The antibody covered a largely helical surface of a bacterial four helix bundle protein, together with adjoining loops. This surface mixed nonpolar side chains with polar and charged ones.

Target sequence: MNQNQKSYVFTDLIVWQKAHKLTLIVYSITQSLPHEEIYSLTSQFRRSAISVPANIAEGFRRKGKFDKLKFLNYAQGSLEETRYYAILSKDLGYVDFNMLDLLSESITEVSFLLNSYSSTIAKNDYKSSSNFS

Starting antibody Fv: VH: QVQLVQSGAEVKKPGSSVKVSCKASGGSINHHLVSWVRQAPGQGLEYLGEVLPIGGTTNYNKKFKGRVTITADKSTSTAYMELSSLRSEDTAVYYCARLFHGEPRGKKPKDYWGQGTMVTVSS VL: DVVMTQSPLSLPVTLGQPASISCRSSQSFLNSTEASAINWFQQRPGQSPRRLIYKLSKRFSGVPDRFSGSGSGTDFTLKISRVEAEDVGVYYCMQNLKRQPTFGQGTKLEIK

Here is the predicted structure of the unmutated complex.
């Protein structure tokens, strides 16, 4: 990056910032889960939450509209998986309604932002697509 | 054990703001919801809002939307509640609390409450 | 907002006798899962509040077994099987179903 130009990075994306916050919430919640869940629910919950901002970041660097939308679709899938683990955590009695509602609100916000960001990419005219493999 | 220590009593004029601090010792609040509850003299308990310090997620009682701001400083394990446009009806003891929100497995749950901060609003 | 209405508001009780505090909600809690949002708090004179009961009927740490909670639908009850001198204070029910917790107005328990 030269001295007269700021680089645009994935951390500038509001959708990424909110997905990152969701991931932090999941880490806080899963600290209280039973030890027996370390290699099952805790692991799966954290993995799916991490994947949301990770896929957003990866799509950010892809050059084609199609590739960008593919990774945002992966992010949306991981987000729904995270929603499932939130519901499961409540149904297993690991979290109360207050905490489930906090998670659901965060997940819904990220979903809305993902849809909005994907829509913006789908409408934009990108100069070229990347054929890297 | 975890202790929540609040800032001292305050006397304020109507129309001003107050900011109450809630500092954790013997443990951290960073991964826990910190709630704020007030109690006017001779009255019951009223929820103001809460913060999860990691990530900064907040929730507010809709009745106070626009007047209450709840923040946290993770480096000092301190939560803050600021109430603006004070009125005489805001005279109350203000409590912070780290409230249990999970399901205990083999241990009974605990809450941690601050000692309360008296805020008096008078001309 | 879910309104929680307590009765009685003042409860004088003879030492060693049972006490019962009622809490009625403006909305029905549709099943045992929703009813798990019901909590009971105690505030002794000059002290911060403390939680007695969570998830409708489960006792919090350090709460004696003479305290019990129950209820369904719109009607919830805190019972003290044998009132002791240290039970003097104000008791609040609270619901926290949708991150807008509301408390009942309080029941002041006094020894006759």
């Amino acid at each position: 990056m030269n001295q007269n130009q700021k680089s645009y990075v994935f951390t500038d994306l509001i959708v990424w910032q909110k997905a990152h916050k969701l991931t932090l919430i999941v880490y806080s919640i899963t600290q209280s889960l039973p030890h027996e869940e370390i290699y099952s629910l805790t692991s799966q919950f954290r993995r799916s939450a991490i994947s949301v901002p990770a896929n957003i970041a990866e799509g950010f660097r892809r050059k084609g509209k199609f590739d960008k939308l593919k990774f945002l679709n992966y992010a949306q899938g991981s987000l729904e998986e995270t929603r499932y683990y939130a519901i499961l955590s409540k149904d297993l009695g690991y979290v109360d309604f207050n905490m489930l509602d906090l998670l659901s609100e965060s997940i819904t916000e990220v979903s809305f932002l993902l849809n909005s960001y994907s829509s913006t990419i789908a409408k934009n005219d990108y100069k070229s697509s990347s054929n890297f493999s | 054990q975890v202790q929540l220590v609040q800032s001292g009593a305050e006397v304020k004029k109507p129309g001003s703001s107050v900011k109450v601090s809630c500092k954790a010792s013997g443990g951290s609040i960073n991964h826990h919801l910190v709630s704020w509850v007030r109690q006017a003299p001779g009255q019951g308990l009223e929820y103001l809002g809460e913060v999860l310090p990691i990530g900064g997620t907040t929730n507010y009682n809709k009745k106070f939307k626009g007047r209450v701001t709840i923040t946290a400083d993770k480096s000092t394990s301190t939560a803050y509640m600021e109430l603006s446009s004070l009125r005489s009806e805001d005279t109350a003891v203000y409590y912070c609390a780290r409230l249990f929100h999970g399901e205990p497995r083999g241990k009974k749950p605990k809450d941690y409450w601050g000692q309360g901060t008296m805020v008096t609003v008078s001309s | 907002d879910v309104v929680m209405t307590q009765s009685p508001l003042s409860l004088p009780v003879t030492l060693g006798q049972p006490a019962s505090i009622s809490c009625r909600s403006s909305q029905s809690f549709l099943n045992s899962t929703e009813a798990s949002a019901i909590n009971w708090f105690q505030q002794r004179p000059g002290q911060s509040p403390r939680r007695l009961i969570y998830k409708l009927s489960k006792r919090f740490s350090g709460v004696p077994d003479r305290f019990s909670g129950s209820g369904s639908g719109t009607d919830f009850t805190l019972k003290i099987s044998r009132v002791e001198a240290e039970d003097v204070g104000v008791y609040y029910c609270m619901q926290n179903l949708k991150r807008q917790p509301t408390f009942g107005q309080g029941t002041k328990l006094e020894i006759k």

Antibody residues are labelled heavy or light, and all others belong to the target; numbering is sequential along each chain shown. The structures and binding effects were computed, not measured, and may be mistaken. Each trial was built on and compared with the best design so far, called the reference.

## Trial 1: heavy 55

The mutation was G to V at heavy position 55, in CDR-H2, where glycine only grazed K21 and L24. It was predicted to stabilize the complex greatly, and the variant became the reference. Valine nestled against K21, L24 and I25, probably burying nonpolar helix surface that glycine could not cover.

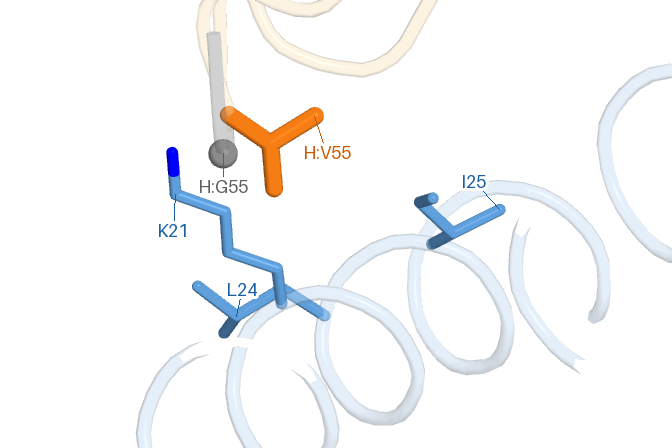
G to V at heavy position 55, with the old residue gray, the new one orange, and target K21, L24 and I25 blue. Each close-up shows one of several predicted models, with close polar atoms joined by dashes; only those that persist from model to model count as bonds in the text.

## Trial 2: light 99

R to L at light position 99 replaced a CDR-L3 arginine that lay along N98, D101 and L102 and formed salt bridges with D101 and E105. The variant was expected to be a weaker binder and was dropped. Leucine merely brushed D101, suggesting that this acidic patch needed arginine's charge or reach.

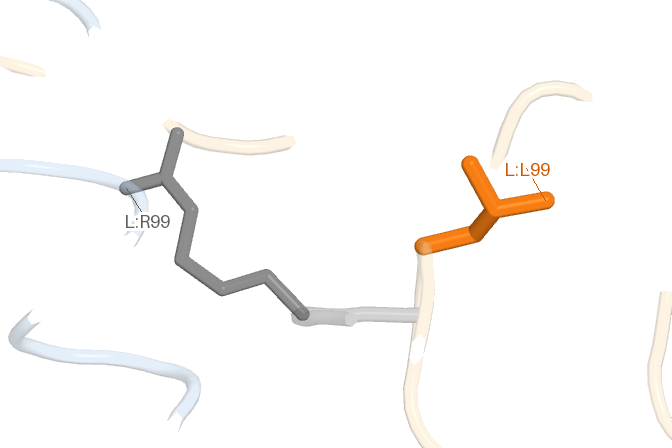
R to L at light position 99, with the old binder overlaid on the new pose and no target residue near enough to draw.

## Trial 3: light 33

T to D at light position 33 altered a CDR-L1 residue resting against F97. Expected to be a stronger binder, this variant became the reference. Aspartate kept that contact and added a salt bridge to K90, which apparently outweighed repulsion from nearby D91.

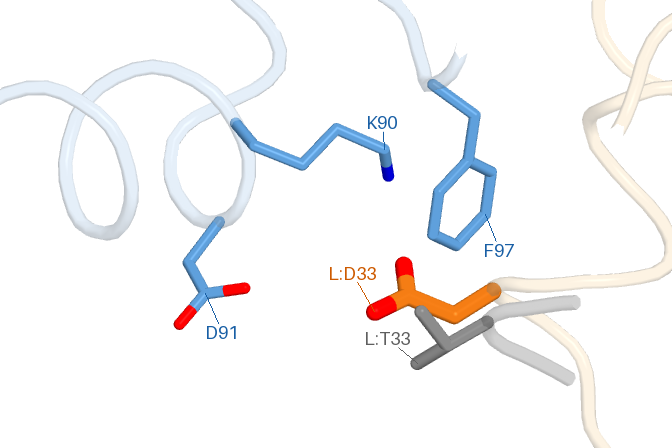
T to D at light position 33, beside K90, D91 and F97.

## Trial 4: heavy 100 and 102

In CDR-H3, F to T at heavy position 100 accompanied G to V at heavy position 102. The phenylalanine had skimmed D96, and the glycine G93 through D96. The pair was predicted to stabilize the complex and was carried forward. Threonine stayed marginal, while valine settled against I29, S32 and V95. Elsewhere, heavy R105 gained a hydrogen bond to H35, and light N96 to N98. Valine's packing was a plausible cause, but neither mutation was tested alone.

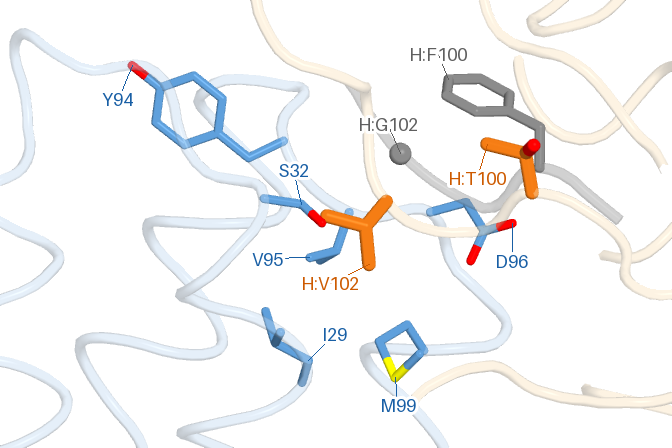
F to T at heavy position 100 and G to V at heavy position 102, near I29, S32, V95 and D96.

## Trial 5: light 33 and 99

D to R at light position 33 and R to G at light position 99 replaced the salt-bridge partners of K90 and of D101 and E105, respectively. Together they were predicted to destabilize the complex greatly and were discarded. Light R33 kept F97 and paired with D91 but approached the positive K90, while glycine made no lasting contact. Both repulsion and lost salt bridges may have contributed.

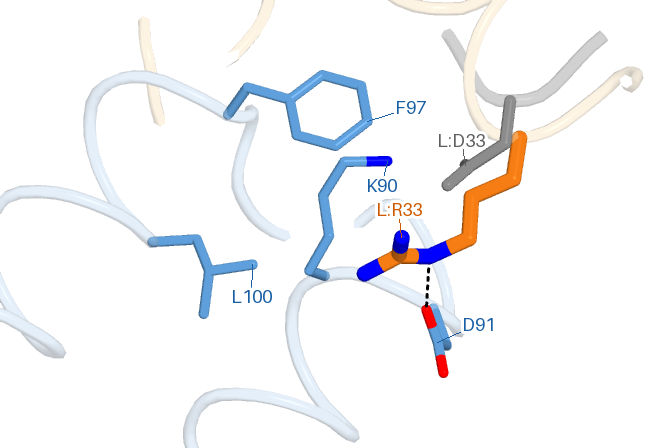
D to R at light position 33, with K90, D91, F97 and L100.

## Trial 6: light 37

A to S at light position 37 added a hydroxyl to a residue at the fringe of F97. Predicted stability was essentially unchanged, and the reference stood. Serine remained just as peripheral, apparently gaining nothing from its hydroxyl, and light N96 lost its hydrogen bond to N98.

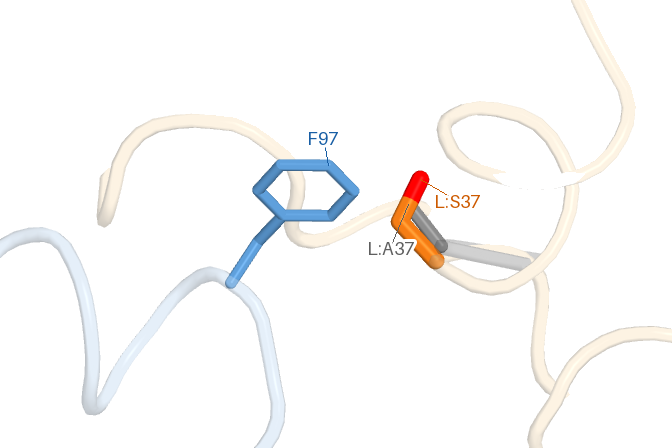
A to S at light position 37, near F97.

## Trial 7: heavy 33 and light 36

L to A at heavy position 33, in CDR-H1, came with S to I at light position 36. The leucine had pressed against M99 and L102; the serine scarcely reached K90 and F97. A much weaker binder was expected, so neither was kept. Isoleucine leaned on F97, but alanine lost steady contact, and N98 lost its hydrogen bonds to heavy E50 and light N96. Removing leucine's nonpolar bulk may have loosened this region, though its effect was not isolated.

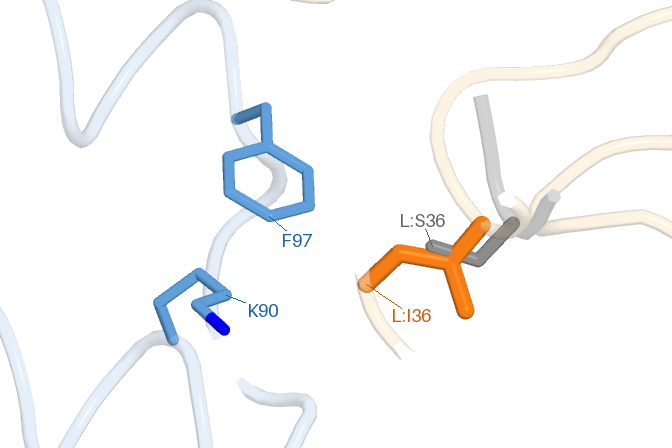
S to I at light position 36, beside K90 and F97.

## Trial 8: heavy 101 and light 97

This trial combined H to T at heavy position 101 with L to R at light position 97. The histidine had hydrogen-bonded to D96 through backbone and side chain and touched N98 and M99; the leucine lay against F97. The combination was predicted to destabilize the complex severely and was set aside. Threonine kept the backbone bond but lost the side-chain bond and N98, and heavy R105 and light N96 also lost hydrogen bonds. Arginine retained F97 and formed a salt bridge with D101, seemingly too little compensation.

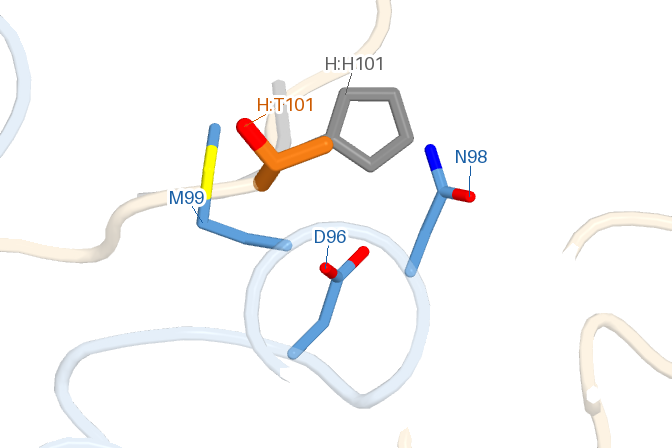
H to T at heavy position 101, with D96, N98 and M99.

## Trial 9: light 34

E to L at light position 34 replaced a glutamate in faint contact with F97. The variant was expected to bind about as well as the reference and was not adopted. Leucine met F97 more closely, and the light K98 backbone bonded to D101. Losses elsewhere, including heavy L33 against M99, may have offset these gains.

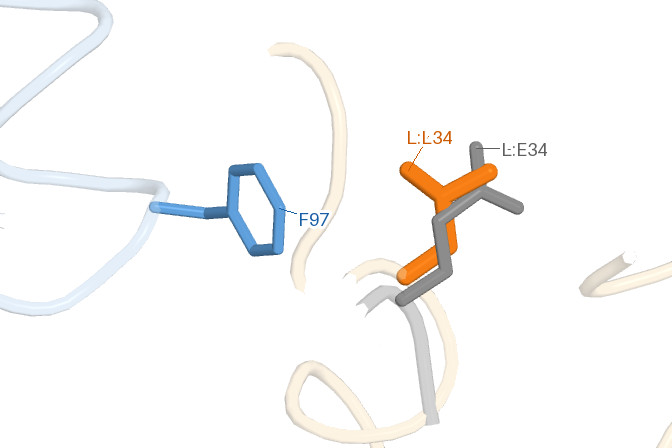
E to L at light position 34, next to F97.

## Trial 10: light 36

S to G at light position 36 removed the small side chain bordering K90 and F97. No appreciable change in stability was predicted, and serine stayed. Glycine still grazed F97, while heavy R105 lost contact with H35. The serine side chain probably contributed little.

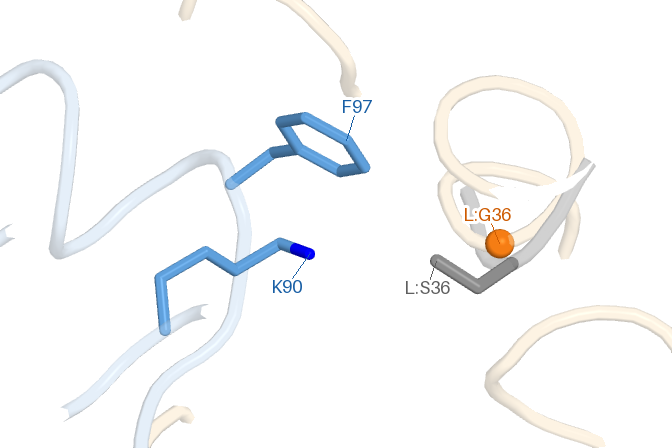
S to G at light position 36, near K90 and F97.

## Trial 11: heavy 33 and 54

L to Q at heavy position 33 was paired with I to N at heavy position 54. The leucine had covered M99 and L102, whereas the isoleucine hardly reached S28. The variant, expected to be a far weaker binder, was dropped. Glutamine kept M99 and hydrogen-bonded to N98, and asparagine bonded to S28, but the L102 contact disappeared, as did heavy R105's bonds to target Q31, L33 and H35. The new polar contacts perhaps failed to repay these losses and the cost of shedding water.

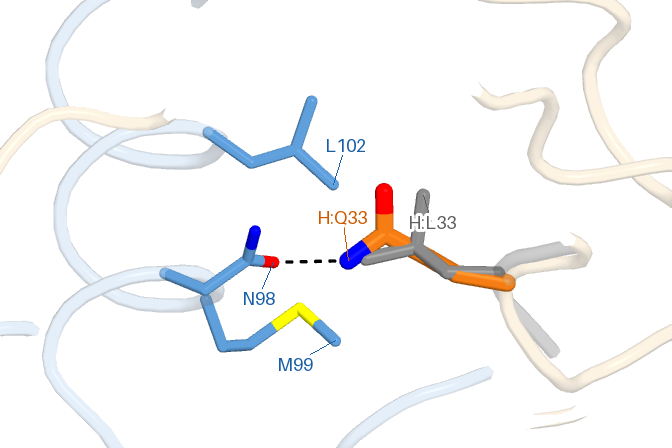
L to Q at heavy position 33, with N98, M99 and L102.

## Trial 12: heavy 101

H to Y at heavy position 101 enlarged the ring that bonded to D96 and sat against N98 and M99. This was predicted to destabilize the complex greatly, and histidine was retained. Tyrosine contacted I29 and M99 but lost even the backbone bond to D96. Neighboring contacts shifted too, suggesting that the larger ring displaced the loop.

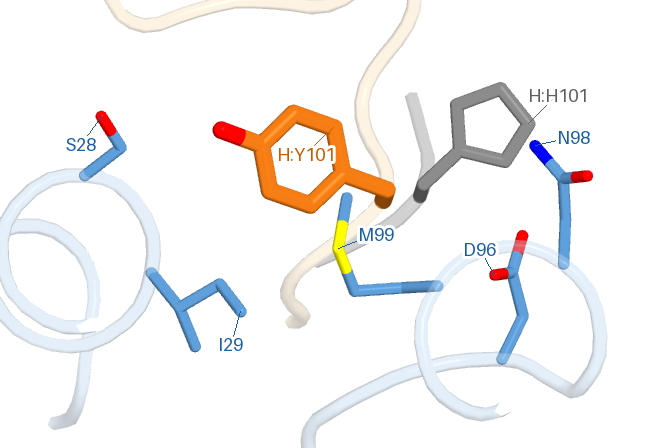
H to Y at heavy position 101, among S28, I29, D96, N98 and M99.

## Trial 13: heavy 50

E to L at heavy position 50 replaced a hydrogen-bond partner of N98. A weaker binder was expected, leaving the reference unchanged. Leucine only skimmed L102, and heavy L33 lost its contact there. The likely cost was that a hydrocarbon side chain could not bond to the N98 amide.

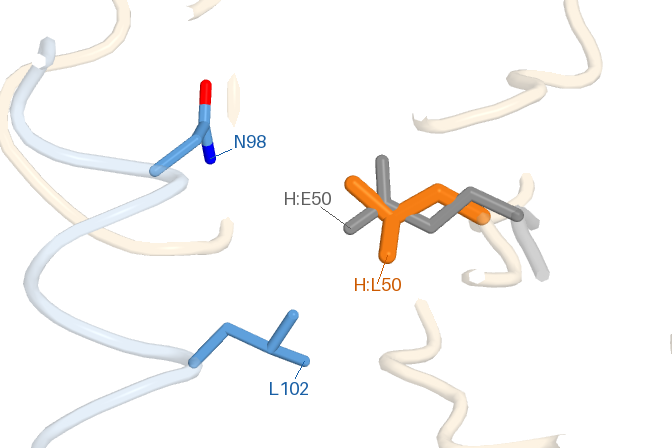
E to L at heavy position 50, near N98 and L102.

## Trial 14: light 99

R to N at light position 99 exchanged the arginine bridging D101 and E105 for a short, neutral residue. The mutation was predicted to destabilize the complex and was not kept. Asparagine found no steady partner, suggesting that polarity could not substitute for length and charge.

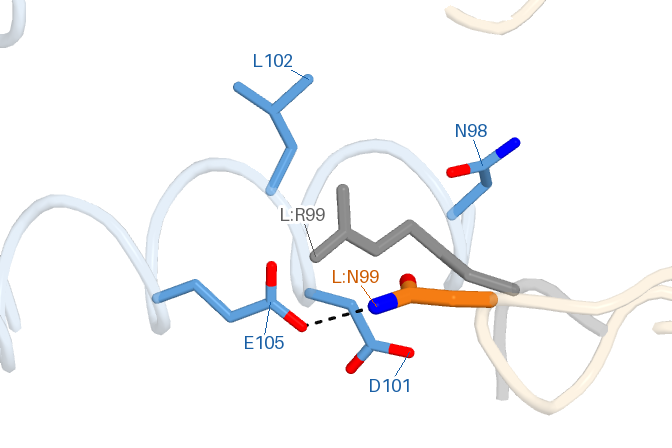
R to N at light position 99, with N98, D101, L102 and E105.

## Trial 15: light 34 and 36

E to D at light position 34 and S to R at light position 36 changed residues on the outskirts of F97, the serine also bordering K90. Expected binding was about the same, so the reference remained. Both replacements only brushed F97, and neither formed a salt bridge, which may explain the indifference.

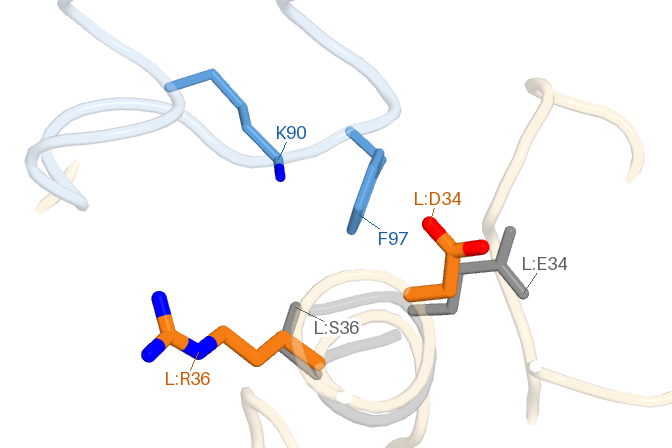
E to D at light position 34 and S to R at light position 36, near K90 and F97.

## Trial 16: heavy 55

V to M at heavy position 55 lengthened the side chain seated against K21, L24 and I25. The variant was expected to be a much weaker binder, and valine stayed. Methionine kept K21 and I25 but lost L24, while heavy H31, L33 and V102 each lost some packing. The site seemed to suit a compact, branched residue.

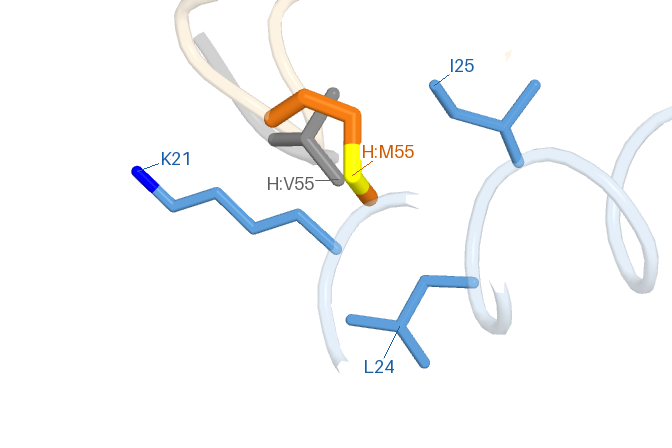
V to M at heavy position 55, beside K21, L24 and I25.

## The resulting interface

The best design was that of trial 4, carrying heavy V55, heavy T100, heavy V102 and light D33. It was expected to be a much stronger binder than the start, and its interface was modelled with confidence.

Final sequence: VH: QVQLVQSGAEVKKPGSSVKVSCKASGGSINHHLVSWVRQAPGQGLEYLGEVLPIVGTTNYNKKFKGRVTITADKSTSTAYMELSSLRSEDTAVYYCARLTHVEPRGKKPKDYWGQGTMVTVSS VL: DVVMTQSPLSLPVTLGQPASISCRSSQSFLNSDEASAINWFQQRPGQSPRRLIYKLSKRFSGVPDRFSGSGSGTDFTLKISRVEAEDVGVYYCMQNLKRQPTFGQGTKLEIK

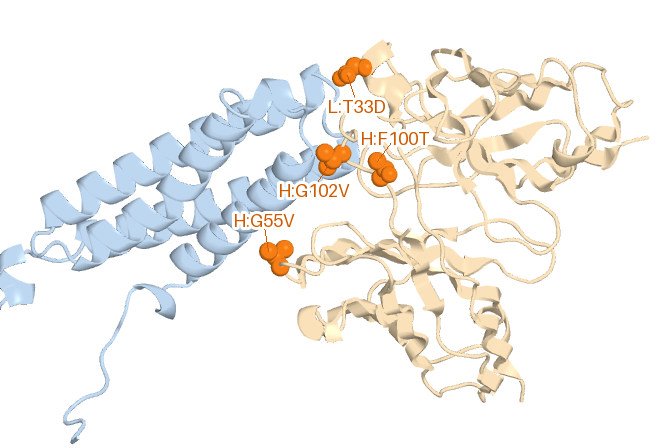
The whole final complex, with the target pale blue, the binder pale orange and side chains differing from the start as orange spheres.

The predictions favored fitted nonpolar side chains: valine at heavy 55 against L24 and I25 and, on evidence from paired mutations only, leucine at heavy 33 against M99 and L102 and valine at heavy 102 against I29 and V95. Among polar residues, they favored histidine at heavy 101 for D96, glutamate at heavy 50 for N98, aspartate at light 33 for K90, and arginine at light 99 for D101 and E105. Light 34, 36 and 37 offered no predicted gain. The changes they disfavored were a longer side chain at heavy 55, a larger ring at heavy 101, a nonpolar residue at heavy 50, and loss of the long, positive side chain at light 99.